Scientist: The target is a HEAT repeat domain-containing protein from Actinomycetes. Its helical site mixes aromatic rings with glutamates and arginines, so how does a nanobody cover the greasy parts while accommodating the charges?

The target sequence is: MSRTFREAMWLMRRHDPQRREDGFNLLRPVAHEHVDELIEAFHAERDDHGLRYWLLELIGEARSDTALPVLAAQLDADDELFRTCAERSLRLLDTKEARRLLYEWNQRASGDHRRANRG

The starting nanobody is: QVQLQESGGGLVQPGSSLRLSCAASGFDFDFLKYHWVRQAPGKGPEWVSSISGLSGNTNYATSVKGRFSISRDNPSKTLYLQMNSLRPEDSAVYYCAATFLFYSGPLGGDFYYRGQGTQVTVSS

Structure prediction before any mutation:
């Protein structure tokens, strides 16, 4: 279990774009098994913006209440992709608390039209 | 704000080629997945092709494989669709779309970004 996570993280930190994507895809089907490791890695990564974004995507895919604090923090991130990922992740989680967080966030964001173009 | 804008459509004869472009703005282009989707009058949307923004891995619908080629240029934040050997059944409004790498839902649901579309008409 932790061996798979270590391998995926090593791959995602390569310079080669294909190796990075391979690491992401290794964790994708098993994200729910690695929630605590994903959250820890997200908080620890300070420099690789793309890796942080991919870790946040994986955290959302895990669909775990453990992620509520990190997702709530990212609703107010400076980067739109982090905000959009957090909003999506909370909608997919769909617990009472996740819905409350989204409701409160939408109320404070109502004048900003933060929803992306959806066609 | 995330924005996508398609261009390059037109009226062409069967067998012709056409290149569509999609200009993206308001987000970091490299970390998403990009798609072309088309919609003919009176029909639902049809997925055409996808490309990963980072790896460049591509996938195609069976109906266009071998004739269409998707590509992107990350520095200019531009997505392309090269369409060769065009047929009357390729006539549609073509949309570019952006999704997260994990996104597996219908193109048109929540968290799907898409432009206004560009018309392609293949007619004698």
């Amino acid at each position: 279990m932790s061996r798979t996570f270590r391998e995926a993280m090593w791959l995602m930190r390569r310079h080669d774009p294909q190796r990075r994507e391979d690491g992401f895809n290794l964790l994708r089907p098993v994200a729910h098994e690695h929630v605590d490791e994903l959250i820890e890695a997200f908080h620890a990564e300070r420099d690789d913006h793309g890796l942080r974004y991919w870790l946040l995507e994986l955290i959302g895919e895990a669909r775990s209440d453990t992620a509520l604090p990190v997702l709530a923090a990212q609703l107010d991130a400076d980067d739109e992709l982090f905000r959009t990922c957090a909003e999506r992740s909370l909608r997919l989680l769909d617990t009472k608390e996740a819905r409350r967080l989204l409701y409160e966030w939408n109320q404070r964001a109502s004048g900003d039209h933060r929803r992306a173009n959806r066609g | 704000q995330v924005q996508l804008q398609e261009s390059g459509g037109g009226l062409v004869q069967p067998g012709s080629s056409l290149r569509l472009s999609c200009a993206a703005s308001g987000f970091d282009f490299d970390f998403l997945k990009y798609h072309w989707v088309r919609q003919a009058p009176g029909k639902g949307p049809e997925w055409v092709s996808s490309i990963s923004g980072l790896s460049g891995n591509t996938n195609y619908a069976t109906s266009v494989k071998g004739r269409f080629s998707i590509s992107r240029d990350n520095p200019s934040k531009t997505l392309y669709l090269q369409m060769n050997s065009l047929r009357p059944e390729d006539s549609a409004v073509y949309y570019c779309a952006a999704t997260f790498l994990f996104y597996s839902g219908p193109l048109g649901g929540d968290f799907y970004y898409r432009g206004q579309g560009t018309q392609v008409t293949v007619s004698s």

Colleague: Every structure and binding effect here is predicted by computation, with nothing measured in a laboratory. Numbering runs sequentially along each chain, without an antibody scheme. All mutations are in the binder, and each mutant is built from and compared with the best design so far.

Scientist: Is S52->T + L54->D a stronger binder than the starting design?

Colleague: No, it is predicted to be weaker. In CDR2, S52 hydrogen-bonds to target E21, and L54 rests against target P17 and W54. Aspartate may suit that nonpolar patch poorly, but the mutant has no reliable pose to check.

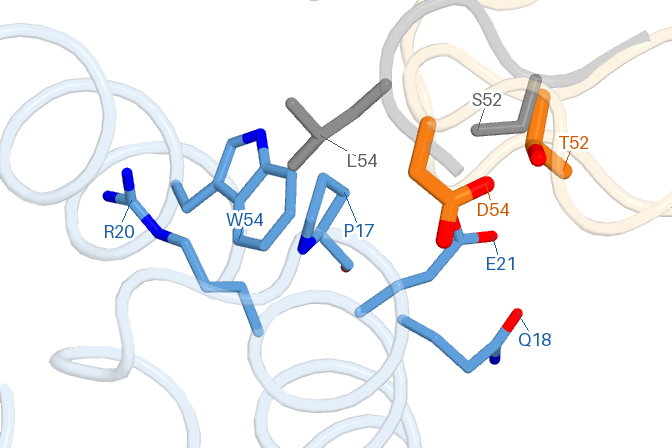
S52->T + L54->D is overlaid on the earlier pose, with old side chains gray, new ones orange and target residues, including P17, E21 and W54, blue. Only one of the repeated predictions is pictured each time, with dashes for its possible hydrogen bonds; the description keeps to bonds found in a majority of the models.

Scientist: Should F111->Q + Y113->M bind worse?

Colleague: Yes, worse in the prediction. In CDR3, F111 leans on target R88, and Y113 hydrogen-bonds to target T84. Both rings and the hydroxyl disappear, which may matter, though the new contacts are uncertain.

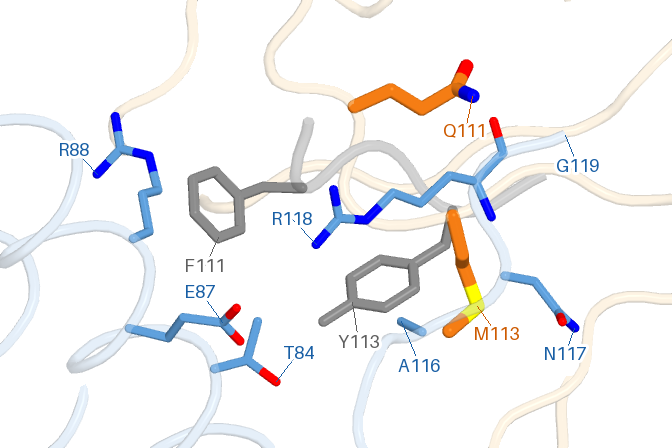
F111->Q + Y113->M is overlaid on the earlier pose near target T84 and R88.

Scientist: Is binding better after F102->W + G108->D, or not?

Colleague: It is modelled as worse. CDR3's F102 nestles among target F24, R28, E57, L58 and E61, while G108 makes no lasting contact. Tryptophan could be too bulky, or the loop could need glycine's flexibility; the pose is too uncertain to tell.

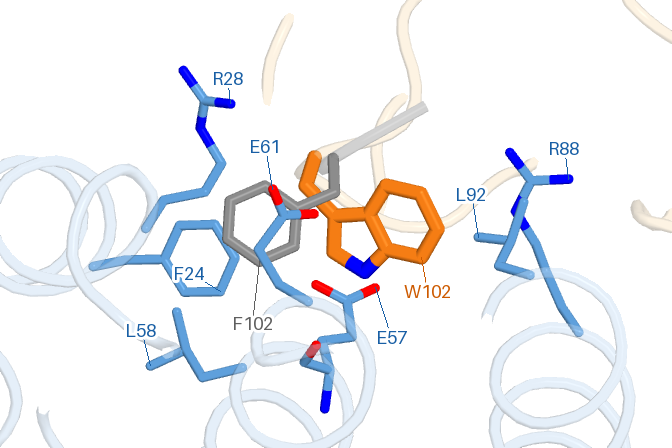
F102->W is shown with target F24, R28, E57, L58 and E61.

Scientist: Does L32->I + F100->Y hold onto the target as well as before?

Colleague: No, it is expected to hold less well. CDR1's L32 touches target Y53 and L81, and CDR3's F100 sits among target Y53, E57, T84, C85 and R88. Altered branching or an added hydroxyl might spoil that fit, although no dependable pose emerges.

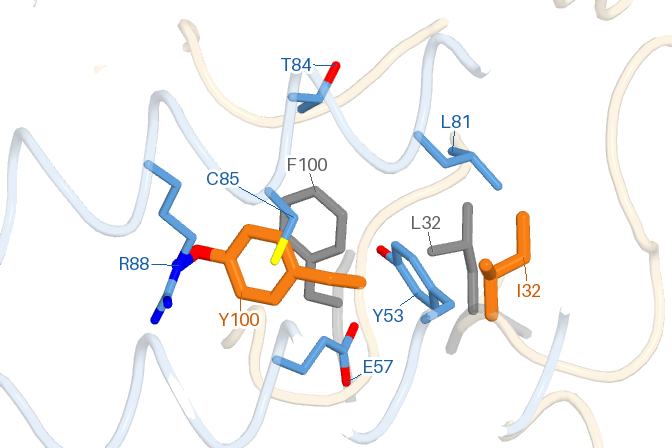
L32->I + F100->Y is shown with target Y53, L81, T84 and C85.

Scientist: Does G26->P + F111->R make a stronger binder?

Colleague: No, a weaker one by prediction, with unresolved geometry. CDR1's G26 has no stable contact, but proline restricts the backbone. Arginine at 111 could also repel target R88, where phenylalanine lies against it.

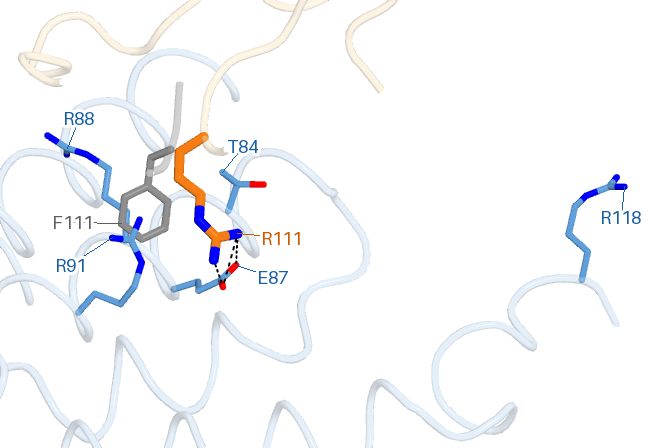
F111->R is shown with target E87, R88 and R91.

Scientist: Should we expect D30->E + L101->F to bind worse?

Colleague: No, it is predicted to bind better and becomes the best design so far. CDR1 position 30 makes no steady contact either way. In CDR3, F101 keeps leucine's contacts with target F24 and W54 and its backbone hydrogen bond to target E57, and also reaches target E21. The ring plausibly fills this aromatic patch more fully, though neither mutation is tested alone.

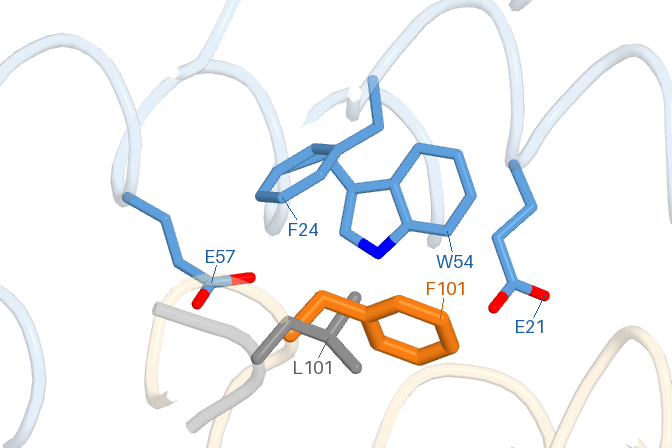
L101->F is shown with target E21, F24, W54 and E57.

Scientist: Does binding improve after F102->V + D110->L?

Colleague: No, computed binding is far worse, with no trustworthy pose. F102 lies against target F24, R28, E57 and E61, a surface valine is probably too short to cover. CDR3's D110 only grazes target R91, but losing its charge may contribute.

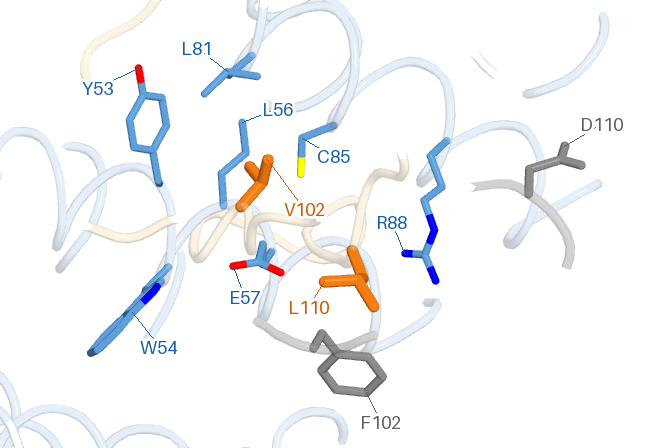
F102->V + D110->L is overlaid on the earlier pose with target W54, E57 and R88.

Scientist: Does S55->P + F101->L still hold on as well?

Colleague: No, its predicted hold is far weaker, and its placement is unclear. CDR2's S55 hydrogen-bonds to target E21 through both side chain and backbone, whereas proline has neither a hydroxyl nor an amide hydrogen. Position 101 also gives up its new ring.

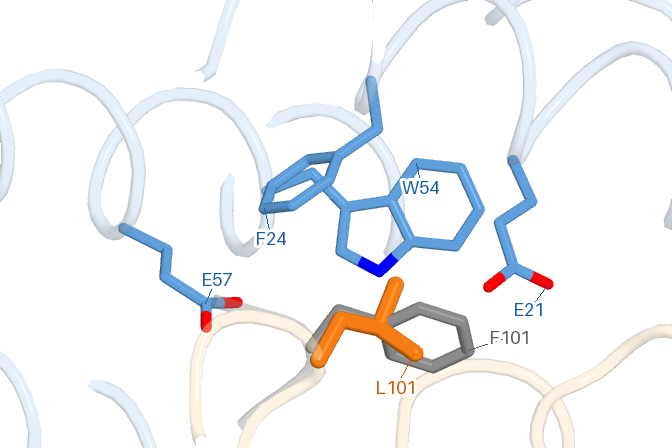
F101->L is shown with target E21, F24 and W54.

Scientist: Is F100->I + Y112->Q stronger than the best design so far?

Colleague: No, it is modelled as far weaker. F100 contacts target E57, T84 and C85, while CDR3's Y112 merely brushes target R118. Branched isoleucine may substitute poorly for a flat ring, but there is no settled pose to confirm that.

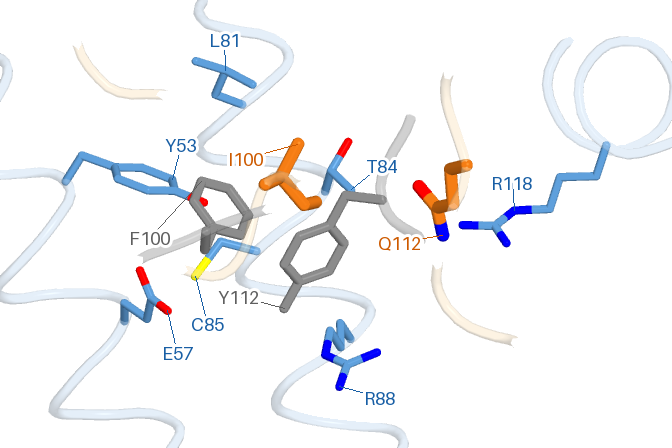
F100->I + Y112->Q is shown with target E57, T84, C85 and R118.

Scientist: Would S52->T + F101->P bind worse?

Colleague: Yes, far worse by prediction, and the new contacts cannot be assigned. Proline removes the ring lying against target F24 and W54 and may disrupt the backbone bond to target E57. Threonine might also disturb position 52's bond to target E21.

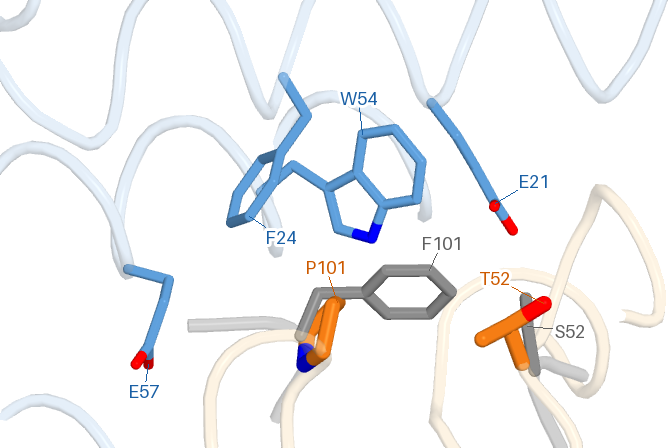
S52->T + F101->P is shown with target E21, F24, W54 and E57.

Scientist: Is binding better after F111->D + Y112->L, or not?

Colleague: Better, the prediction says, so both are carried forward. The old rings only skim target R118; D111 has no steady partner, and L112 just grazes target T84. Hydrogen bonds from binder V2 to target E80 and binder Y113 to target T84 are lost, so these contacts do not explain the gain. Neighbouring D110 forms a salt bridge with target R88 in this design, perhaps because the loop settles differently.

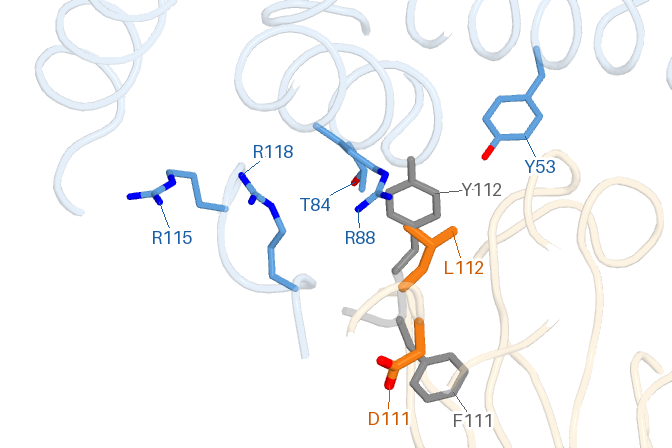
F111->D + Y112->L is shown with target T84, R88 and R118.

Scientist: Does S55->Y + D110->W grip as well as that design?

Colleague: No, it is expected to grip far less well, and no clear pose forms. Tryptophan cannot make D110's salt bridge to target R88, and tyrosine is probably too large to reproduce serine's bonds to target E21.

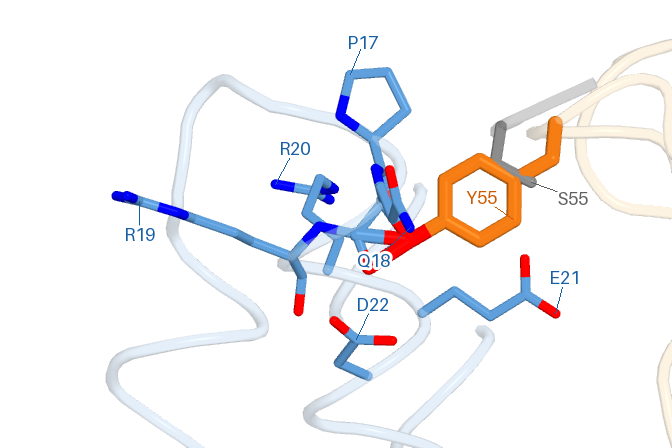
S55->Y is shown with target P17, Q18 and E21.

Scientist: Is S55->D + D110->Y a stronger binder?

Colleague: No, it is computed to be weaker. D55 keeps the backbone bond to target E21 but replaces the side-chain bond with a nearby like charge. Y110 scarcely reaches target R88, losing the salt bridge, and binder D28 approaches target D79. Each change could be electrostatically costly.

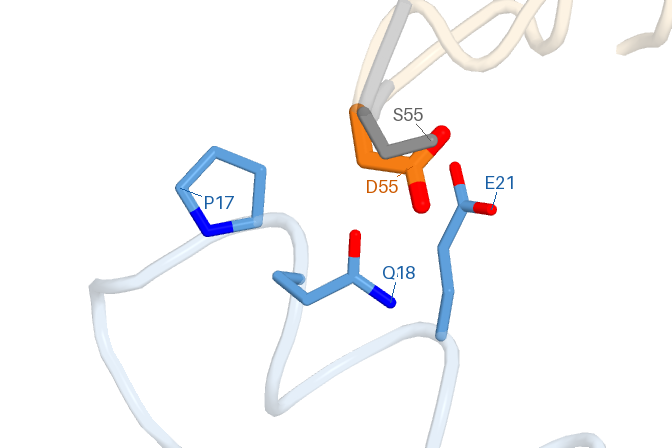
S55->D is shown with target P17, Q18 and E21.

Scientist: Should D28->I + S52->D bind worse?

Colleague: No, predicted binding improves, making this the best design so far. CDR1's D28 brushes target H49 and L81, whereas I28 has no lasting contact. D52 trades a hydrogen bond for contact with like-charged target E21, which hardly explains a gain. Elsewhere, binder V2 and F31 gain backbone bonds to target E80 and W54, respectively, and binder L32 meets target L81, although F102 loses its packing against target E57. The benefit may come from this reseating.

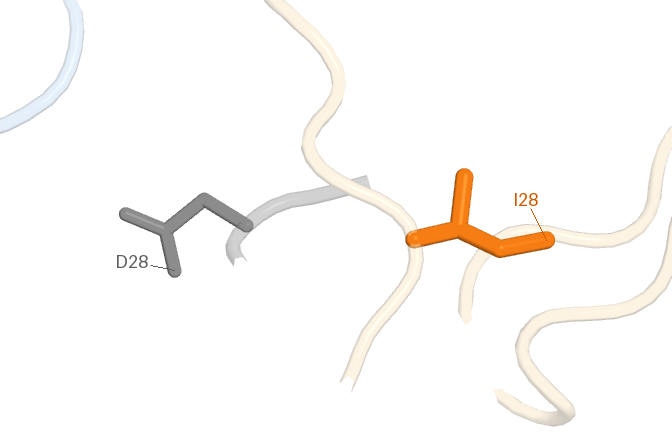
D28->I is shown with the old binder overlaid on the new pose and no target residue close enough to draw.

Scientist: Is binding better with F31->Y + F100->Y?

Colleague: No, it is modelled as far worse. CDR1's Y31 keeps its contacts with target G50 and W54 but swaps packing on target R20 for a hydrogen bond. Y100 bonds to the backbone of target T84 and C85, while binder F102 loses target L58. The new bonds may not repay the cost of stripping water from the hydroxyls.

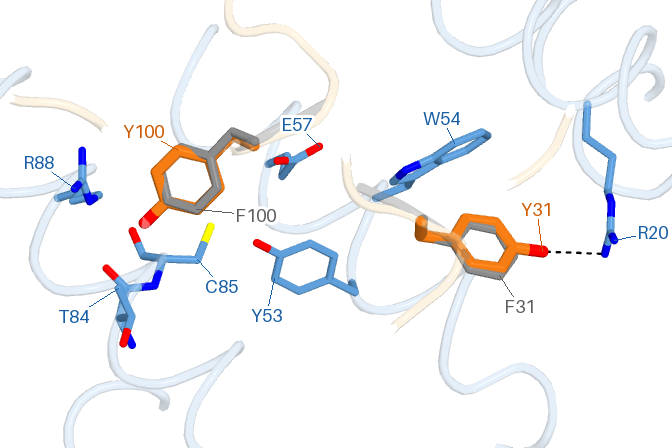
F31->Y + F100->Y is shown with target R20, W54, T84 and C85.

Scientist: Does F100->W + F102->H still hold the target as well?

Colleague: No, its predicted hold is far weaker. W100 loses contact with target Y53 and T84. H102 gains side-chain hydrogen bonds to target E57 and E61 but loses target L58 and the backbone bond to target R28. Phenylalanine's shape seems to matter more than added polar bonds.

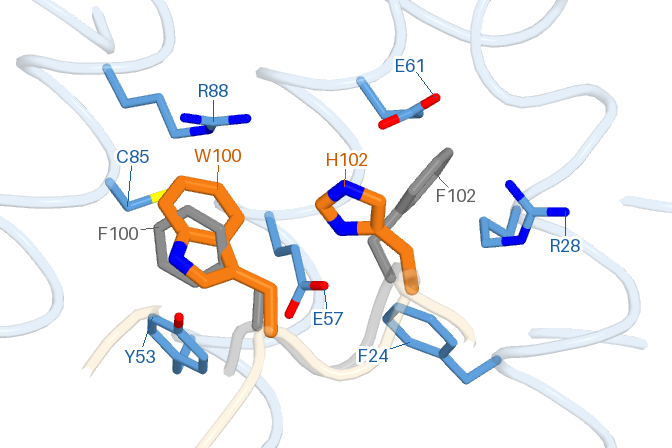
F100->W + F102->H is shown with target F24, R28, Y53, E57 and E61.

Scientist: Which design comes out best overall?

Colleague: The one carrying D28->I + D30->E + S52->D + L101->F + F111->D + Y112->L. It is predicted to bind far better than the start, with a confidently modelled interface.

Its sequence is: QVQLQESGGGLVQPGSSLRLSCAASGFIFEFLKYHWVRQAPGKGPEWVSSIDGLSGNTNYATSVKGRFSISRDNPSKTLYLQMNSLRPEDSAVYYCAATFFFYSGPLGGDDLYRGQGTQVTVSS

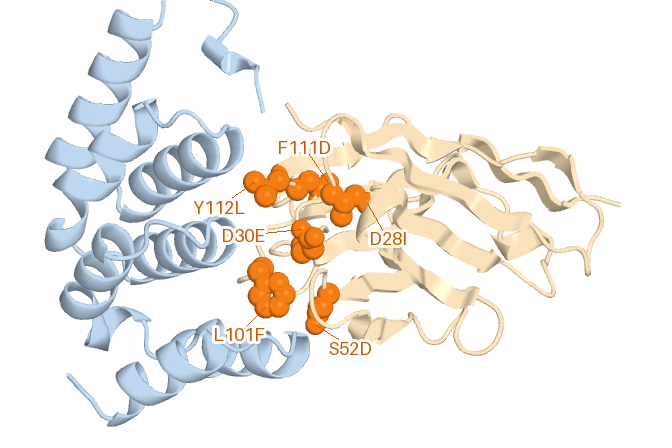
The final complex shows the target in pale blue, the binder in pale orange and side chains that differ from the start as orange spheres.

Scientist: So what does this target want from a binder?

Colleague: The predictions favor phenylalanines at binder positions 100, 101 and 102, covering target Y53, W54 and F24, with backbone bonds to target E57 and R28. Binder F29, F31, L32 and L54 extend that nonpolar surface. Around it, they favor a small hydrogen-bonding serine at 55 for target E21 and an aspartate at 110 for target R88, while binder Y103 bonds to target E61 and R88. Positions 111 and 112 need no rings, and aspartate is tolerated at 52.

Since the mutations come in pairs, individual blame is tentative. Still, the predictions favor avoiding proline at 55 or 101, bulky uncharged residues at 110, and smaller, larger or more polar replacements for the phenylalanines at 100 and 102.